Engineer: The target is an anti-anti-sigma factor from Nocardioidaceae: MRTPAHVLLHDEAVVTLTEADVAEGTAELRWQLRDLVLSGVRRIVVDVAAIDRLPSTTLAALLSAHRACRARGGGVRIRNPNRATLDLLRHTGLHRVFAVEPAPAATDR

The starting binder is a nanobody, numbered sequentially along its chain: QVQLVETGGGLVQPGGSLRLSCTASGFDFEDHIMTWYRQAPGKQRELVAVIMGDVDYRNYTDSVRGRFTISRDNTKNMVYLQMNSLKPEDTAVYYCNVLYDDSWGQGTQVTVSS

Predicted structure:
Amino acid sequence: MRTPAHVLLHDEAVVTLTEADVAEGTAELRWQLRDLVLSGVRRIVVDVAAIDRLPSTTLAALLSAHRACRARGGGVRIRNPNRATLDLLRHTGLHRVFAVEPAPAATDR
Amino acid sequence: QVQLVETGGGLVQPGGSLRLSCTASGFDFEDHIMTWYRQAPGKQRELVAVIMGDVDYRNYTDSVRGRFTISRDNTKNMVYLQMNSLKPEDTAVYYCNVLYDDSWGQGTQVTVSS
């Protein structure tokens, strides 16, 4: 069973997703994210550079983690989204929920 | 493979209410983001509302916010749109859809007219 790699630095963790991680469903990801929040992490950066098309179940897991982090004053940020991921966030309105790094260009919808 | 059947449309006076239903099949319903769109005569389809499957998240276009409520029942593979305080501008054919899918049902006509 595969668990996404992560780096912990004080109250922030960086979780790097691979296509294999998202192909196996979200159970391990949800468990890992919950464990990070319970361990005191307030900010989670999810690096999606390797993801061609982010599954909606993964997006739901990220939103659940975001809400848990928000309860502690933090949140989830999405690192290195491709154009398809940015379009998904905008279409769902979640571009107003998740911070994105690097910041999208001013003409990006 | 994806099949969507919209029902519940009709003729209603301004200020009235309707509840639309959508039966979905041919995919893992609980795993997908569901949407409602509408298309008025001579206009492009426009997004009305979105709802996520396994987390409580809903969003609406500004013109319907506060008047329309999207909901879903994952045990019945159904999506609903409760439309309150209807205006003539809401007259359209309403479609449910799966985000990222090009398959469309026939829609259900909503006509708001005095």

Analyst: All structures and binding effects here are computed rather than measured.

Engineer: If asparagine 59 to glutamate goes into the binder's CDR2, is the complex more or less stable?

Analyst: Far less stable, by prediction. Asn59 only grazes the target's Thr92 and Gly93, and with glutamate no reliable binding arrangement emerges. A charge may be hard to accommodate there. The starting design remains the template.

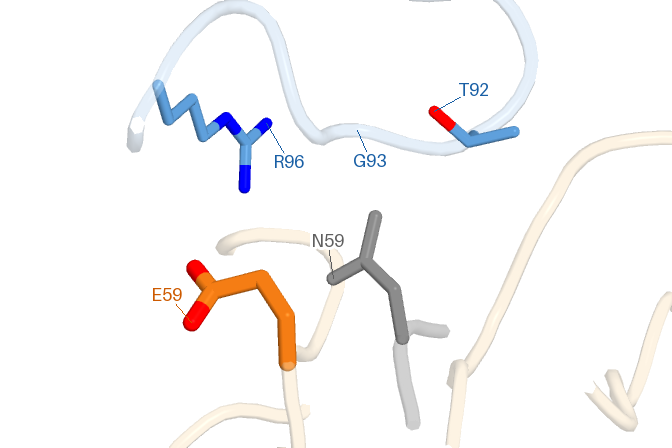
Asparagine 59 to glutamate, with the old side chain gray, the new one orange, and target Thr92, Gly93 and Arg96 blue. Dashes in these pictures mark polar contacts in a single prediction; only those that persist from model to model count as bonds in the text.

Engineer: What happens to affinity with aspartate 56 to glutamate, also in CDR2?

Analyst: Predicted affinity holds steady. Both residues make a backbone hydrogen bond with target Arg67, which plausibly makes side-chain length unimportant. Binder Met52 adds a contact with target Leu94, but the template stays.

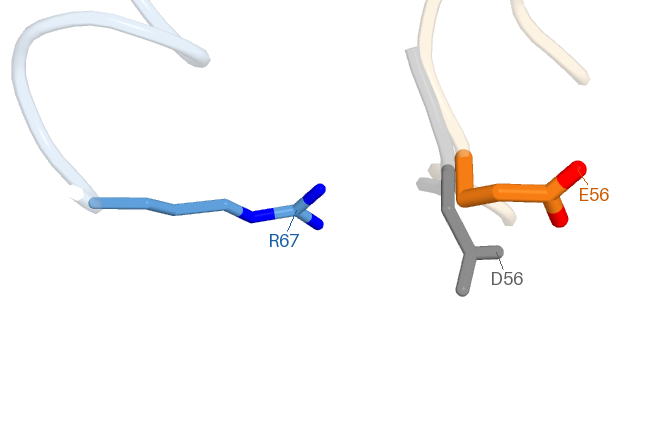
Aspartate 56 to glutamate, beside target Arg67.

Engineer: How does asparagine 59 to lysine change binding?

Analyst: It sharply erodes predicted binding. The light touch on target Thr92 and Gly93 gives way to an uncertain placement of the binder. Since both charges fare badly, this site seems to prefer a small, neutral side chain.

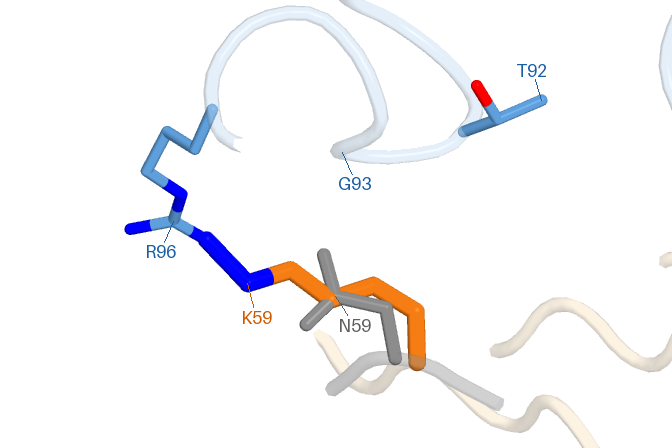
Asparagine 59 to lysine, near target Thr92, Gly93 and Arg96.

Engineer: Would tyrosine 57 to leucine in CDR2 make the complex more or less stable?

Analyst: Much less stable in the model. Tyr57 rests against target Leu63, Thr92 and Leu94 and hydrogen-bonds to the Thr92 backbone. The mutant has no convincing bound position. Leucine is hydrophobic too, so the ring's reach or its hydroxyl probably matters.

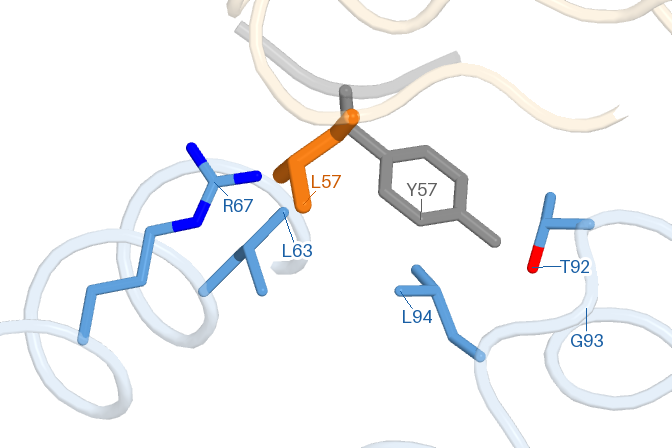
Tyrosine 57 to leucine, overlaid on the earlier pose with target Leu63, Thr92 and Leu94.

Engineer: What does isoleucine 33 to aspartate in CDR1 do to affinity?

Analyst: Computed affinity falls steeply. Ile33 lies against target Ser56, while the aspartate mutant cannot be placed with confidence. A likely cost is stripping water from a carboxylate where a nonpolar side chain used to sit.

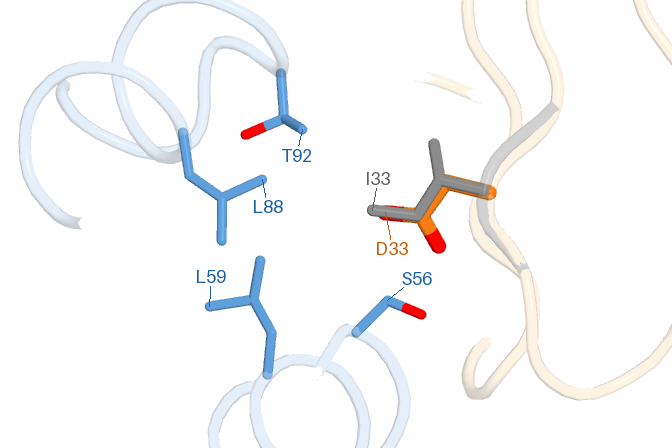
Isoleucine 33 to aspartate, overlaid on the earlier pose with target Ser56, Leu59 and Leu88.

Engineer: Explain briefly how tyrosine 57 to serine changes binding.

Analyst: It is predicted to erode binding severely, leaving no dependable bound arrangement. Serine keeps a hydroxyl, but is presumably too short to reach the target's Thr92 backbone or cover Leu63 and Leu94 as tyrosine does.

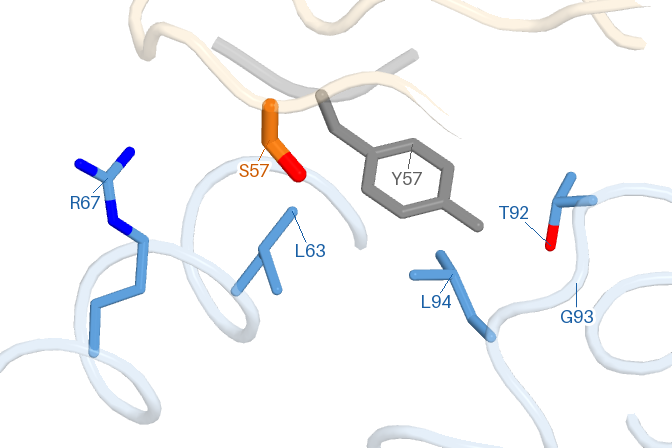
Tyrosine 57 to serine, with target Leu63, Thr92 and Leu94.

Engineer: With tyrosine 100 to glycine in CDR3, is the complex more or less stable?

Analyst: Less stable, as modelled. Tyr100 contacts target Arg53 and Leu88, whereas glycine makes only a backbone hydrogen bond with Arg53. Binder His32, Ile33 and Leu99 gain contacts with target Thr57, Leu59 and Thr92 respectively, and binder Val55 loses target Ala60. The gains apparently cannot make up for the ring.

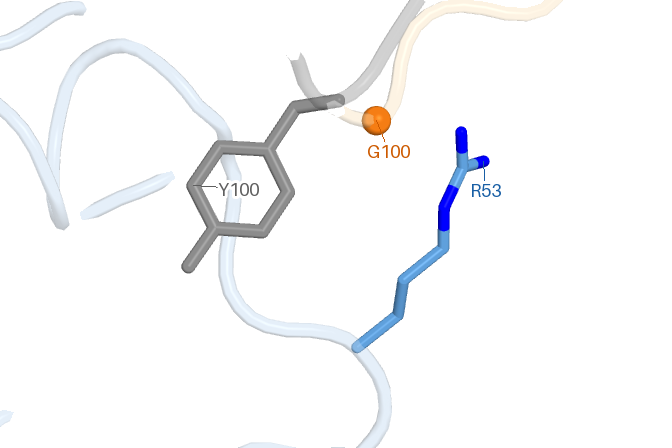
Tyrosine 100 to glycine near target Arg53, with the old binder overlaid on the new pose.

Engineer: What happens to affinity with valine 55 to aspartate in CDR2?

Analyst: It is expected to fall. Val55 sits against Ala60, Leu63 and Ser64 on a target helix. Aspartate instead forms a salt bridge with target Arg67, and binder Asp56 loses its backbone hydrogen bond to that arginine. The charge pair seems a poor trade for the nonpolar fit and that bond.

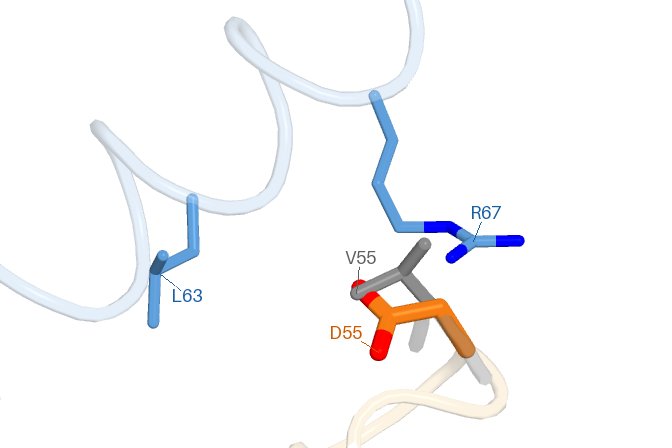
Valine 55 to aspartate near target Leu63 and Arg67, with the old binder overlaid on the new pose.

Engineer: How does aspartate 31 to glutamate in CDR1 affect binding?

Analyst: It leaves predicted binding about as is. Contact with target Thr57 is exchanged for a backbone hydrogen bond with neighbouring Ser56, apparently an even swap. The template is still the starting design.

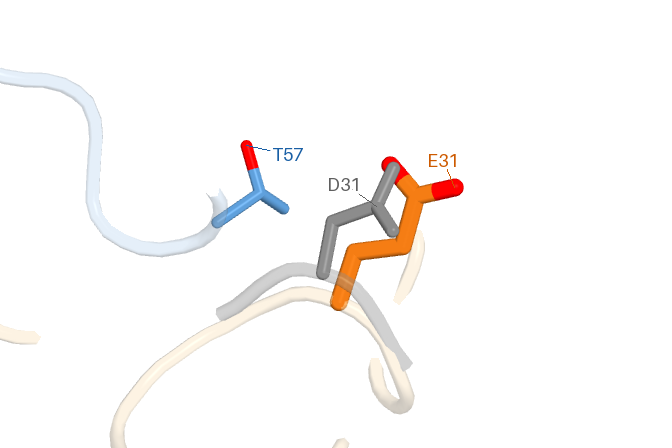
Aspartate 31 to glutamate, beside target Thr57.

Engineer: If aspartate 101 to glycine goes into CDR3, is the complex more or less stable?

Analyst: More stable, by prediction, and this mutant becomes the template. Neither residue touches the target consistently, and binder Asp54 loses its salt bridge to target Arg30, so the contacts don't explain the gain. Glycine might let the loop settle differently.

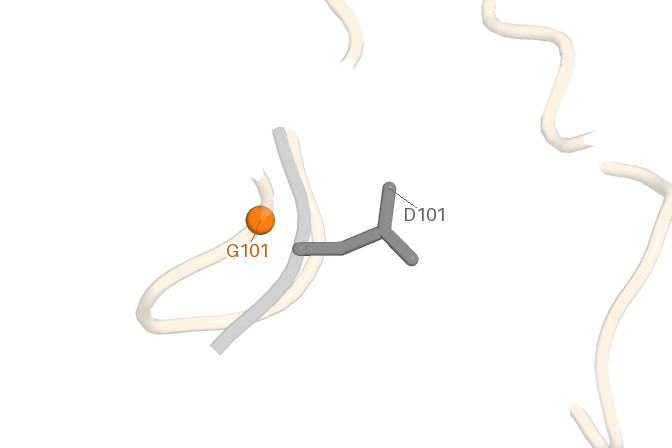
Aspartate 101 to glycine, with no target residue close enough to draw.

Engineer: What happens to affinity when tyrosine 100 to tryptophan is introduced?

Analyst: Modelled affinity falls. In this template, Tyr100 lies against target Asp87, Leu88 and His91 and hydrogen-bonds to the backbones of the first two. Tryptophan retains only the packing with Leu88 and His91. Binder Asp54 regains its salt bridge and binder Asn59 meets target Thr92, but losing tyrosine's hydrogen bonds may outweigh both.

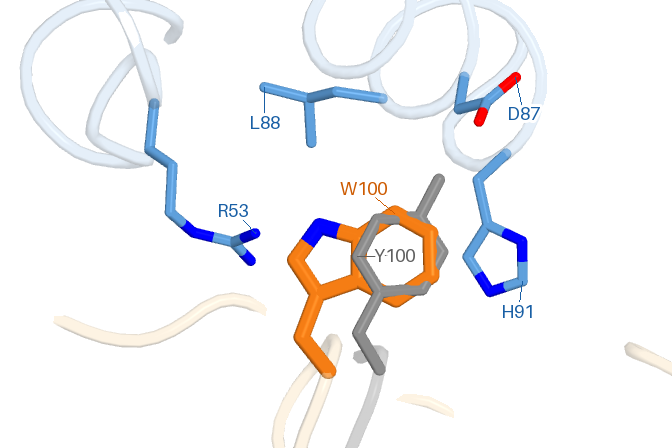
Tyrosine 100 to tryptophan, with target Arg53, Asp87, Leu88 and His91.

Engineer: How does leucine 99 to tyrosine, next door in CDR3, change binding?

Analyst: It greatly boosts predicted binding, and the replacement joins Gly101 in the template. Leu99 touches only target His91, while tyrosine also lies against Leu88 and hydrogen-bonds to its backbone. Binder Thr35 and Tyr37 now press against His91, with Thr35 adding a hydrogen bond, although binder Tyr100 loses its bond to target Asp87. The ring and hydroxyl seem to complete a snug pocket for the histidine.

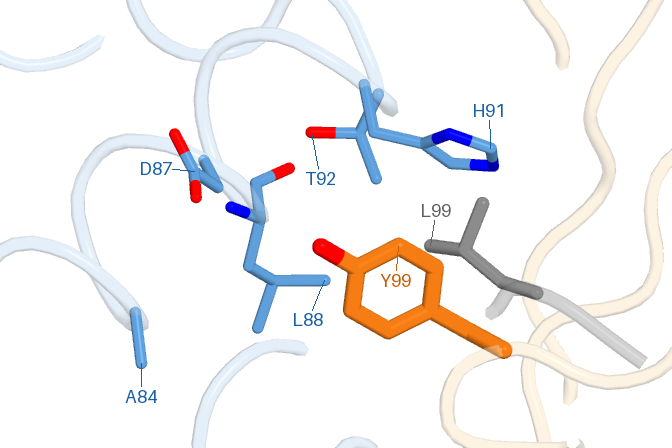
Leucine 99 to tyrosine, with target Asp87, Leu88, His91 and Thr92.

Engineer: Would valine 55 to leucine leave the complex more or less stable?

Analyst: Far less stable in the prediction. Valine touches target Ala60 and Leu63, leucine only Leu63. Binder Met52 gains contact with Leu63, and binder Tyr57 and Asn59 gain hydrogen bonds to the target backbone at Gly93 and His91. However, binder Thr35 and Tyr37 lose their hold on His91. The longer side chain may nudge the interface out of register.

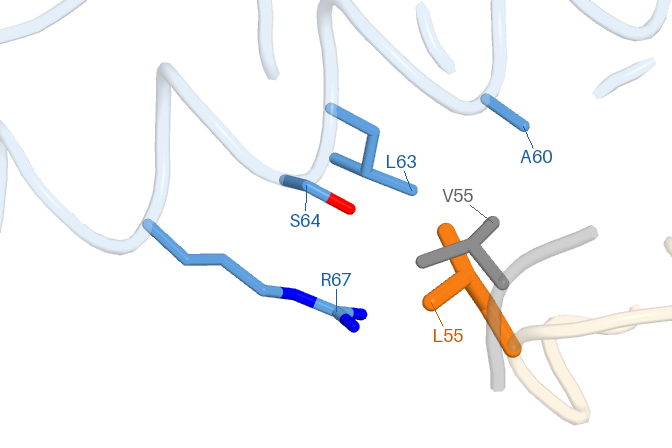
Valine 55 to leucine, with target Ala60, Leu63, Ser64 and Arg67.

Engineer: What does aspartate 31 to proline do to affinity?

Analyst: Computed affinity holds steady, and the template keeps aspartate. Proline touches target Thr57 just as Asp31 does. Together with the glutamate mutant, this suggests a tolerant position that needs no charge.

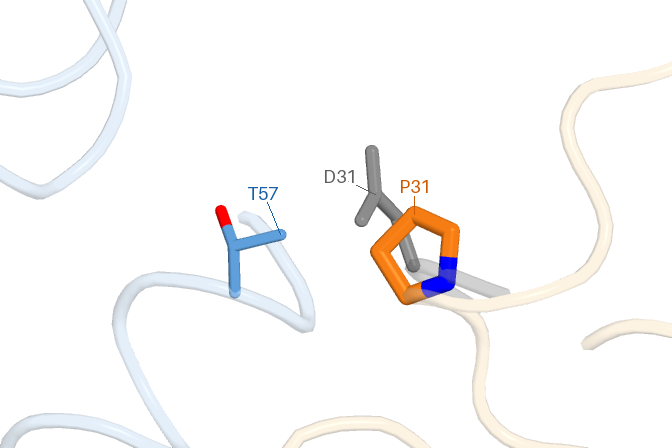
Aspartate 31 to proline, beside target Thr57.

Engineer: Explain how threonine 35 to isoleucine in CDR1 changes binding.

Analyst: It erodes binding in the model. Thr35 touches and hydrogen-bonds to target His91, whereas isoleucine makes no lasting contact. Binder Tyr37 also loses His91, and binder Asp54 loses a backbone hydrogen bond with target Arg30. A small hydroxyl-bearing residue probably suits the histidine better than a bulkier hydrocarbon.

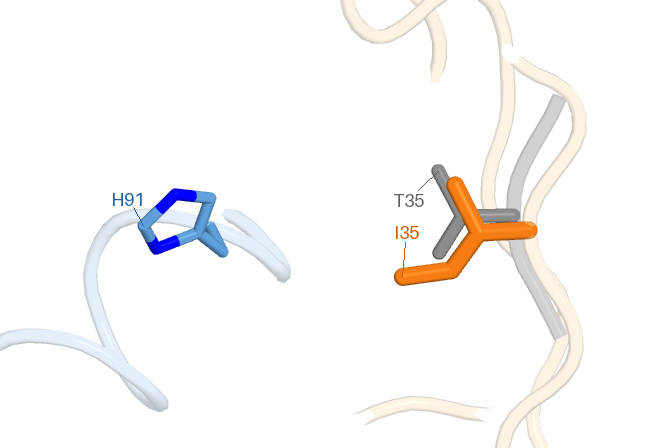
Threonine 35 to isoleucine, beside target His91.

Engineer: If glycine 53 to proline goes into CDR2, is the complex more or less stable?

Analyst: More stable, as computed, so proline enters the template. Gly53 has no persistent contact, while proline settles against target Ser56 and Thr57. Binder Asp54 loses its backbone hydrogen bond with target Arg30, but the added packing, and perhaps a stiffer loop, appear to outweigh that.

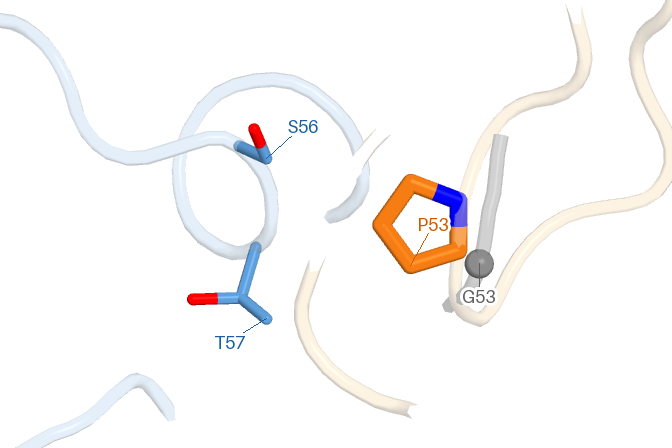
Glycine 53 to proline, with target Ser56 and Thr57.

Engineer: What happens to affinity with tyrosine 57 to glycine?

Analyst: Predicted affinity falls sharply. The contacts with target Leu63, Thr92 and Leu94 vanish along with the hydrogen bond, and glycine merely brushes Arg67. The binder shifts, and its Thr35 and Tyr37 let go of target His91. As with leucine and serine, the result suggests that tyrosine anchors the whole arrangement.

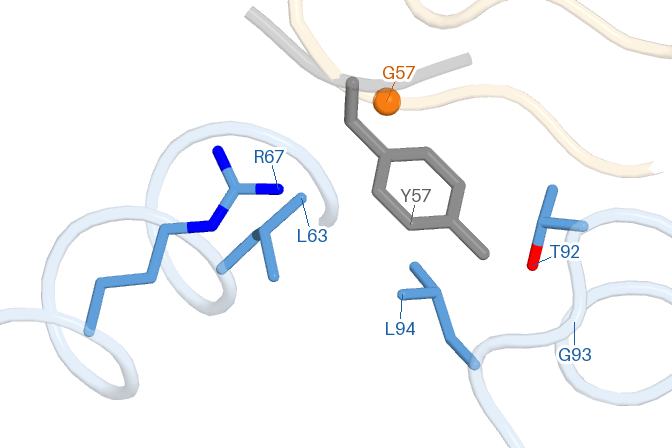
Tyrosine 57 to glycine, with target Leu63, Arg67, Thr92 and Leu94.

Engineer: Which design comes out best overall?

Analyst: The template carrying aspartate 101 to glycine, leucine 99 to tyrosine and glycine 53 to proline. It is predicted to bind far better than the start, with a confidently modelled interface. Its sequence is: QVQLVETGGGLVQPGGSLRLSCTASGFDFEDHIMTWYRQAPGKQRELVAVIMPDVDYRNYTDSVRGRFTISRDNTKNMVYLQMNSLKPEDTAVYYCNVYYGDSWGQGTQVTVSS

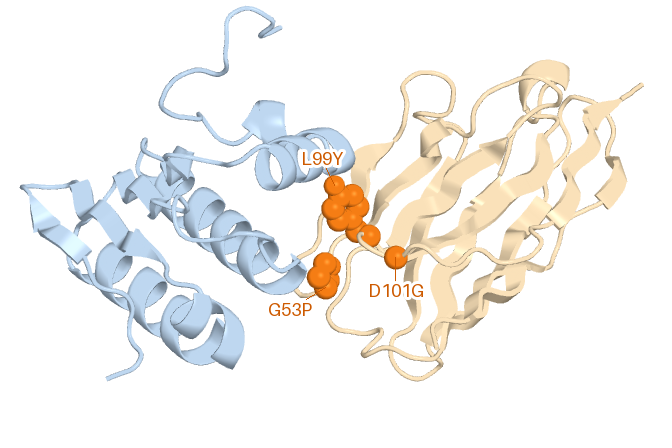
The final complex, with the target pale blue, the binder pale orange and side chains that differ from the start as orange spheres.

Engineer: What does this target want from a binder?

Analyst: The predictions favor tyrosines that combine packing with a hydrogen bond to the target backbone: binder Tyr57 over target Leu63, Thr92 and Leu94, and binder Tyr99 against target Leu88 and His91. That histidine is best served by a small polar partner, binder Thr35, alongside framework Tyr37 and Leu47. Along the target helix from Ser56 to Leu63, compact nonpolar residues such as binder Pro53 and Val55 do well. In CDR3, tyrosine at 100 is preferred to glycine or tryptophan, and glycine at 101 to aspartate.

Binder position 31 tolerates glutamate or proline, and 56 accepts either acidic residue. The predictions argue against aspartate at 33, long charged side chains at 59, aspartate or leucine at 55, isoleucine at 35, and trading Tyr57 for something smaller.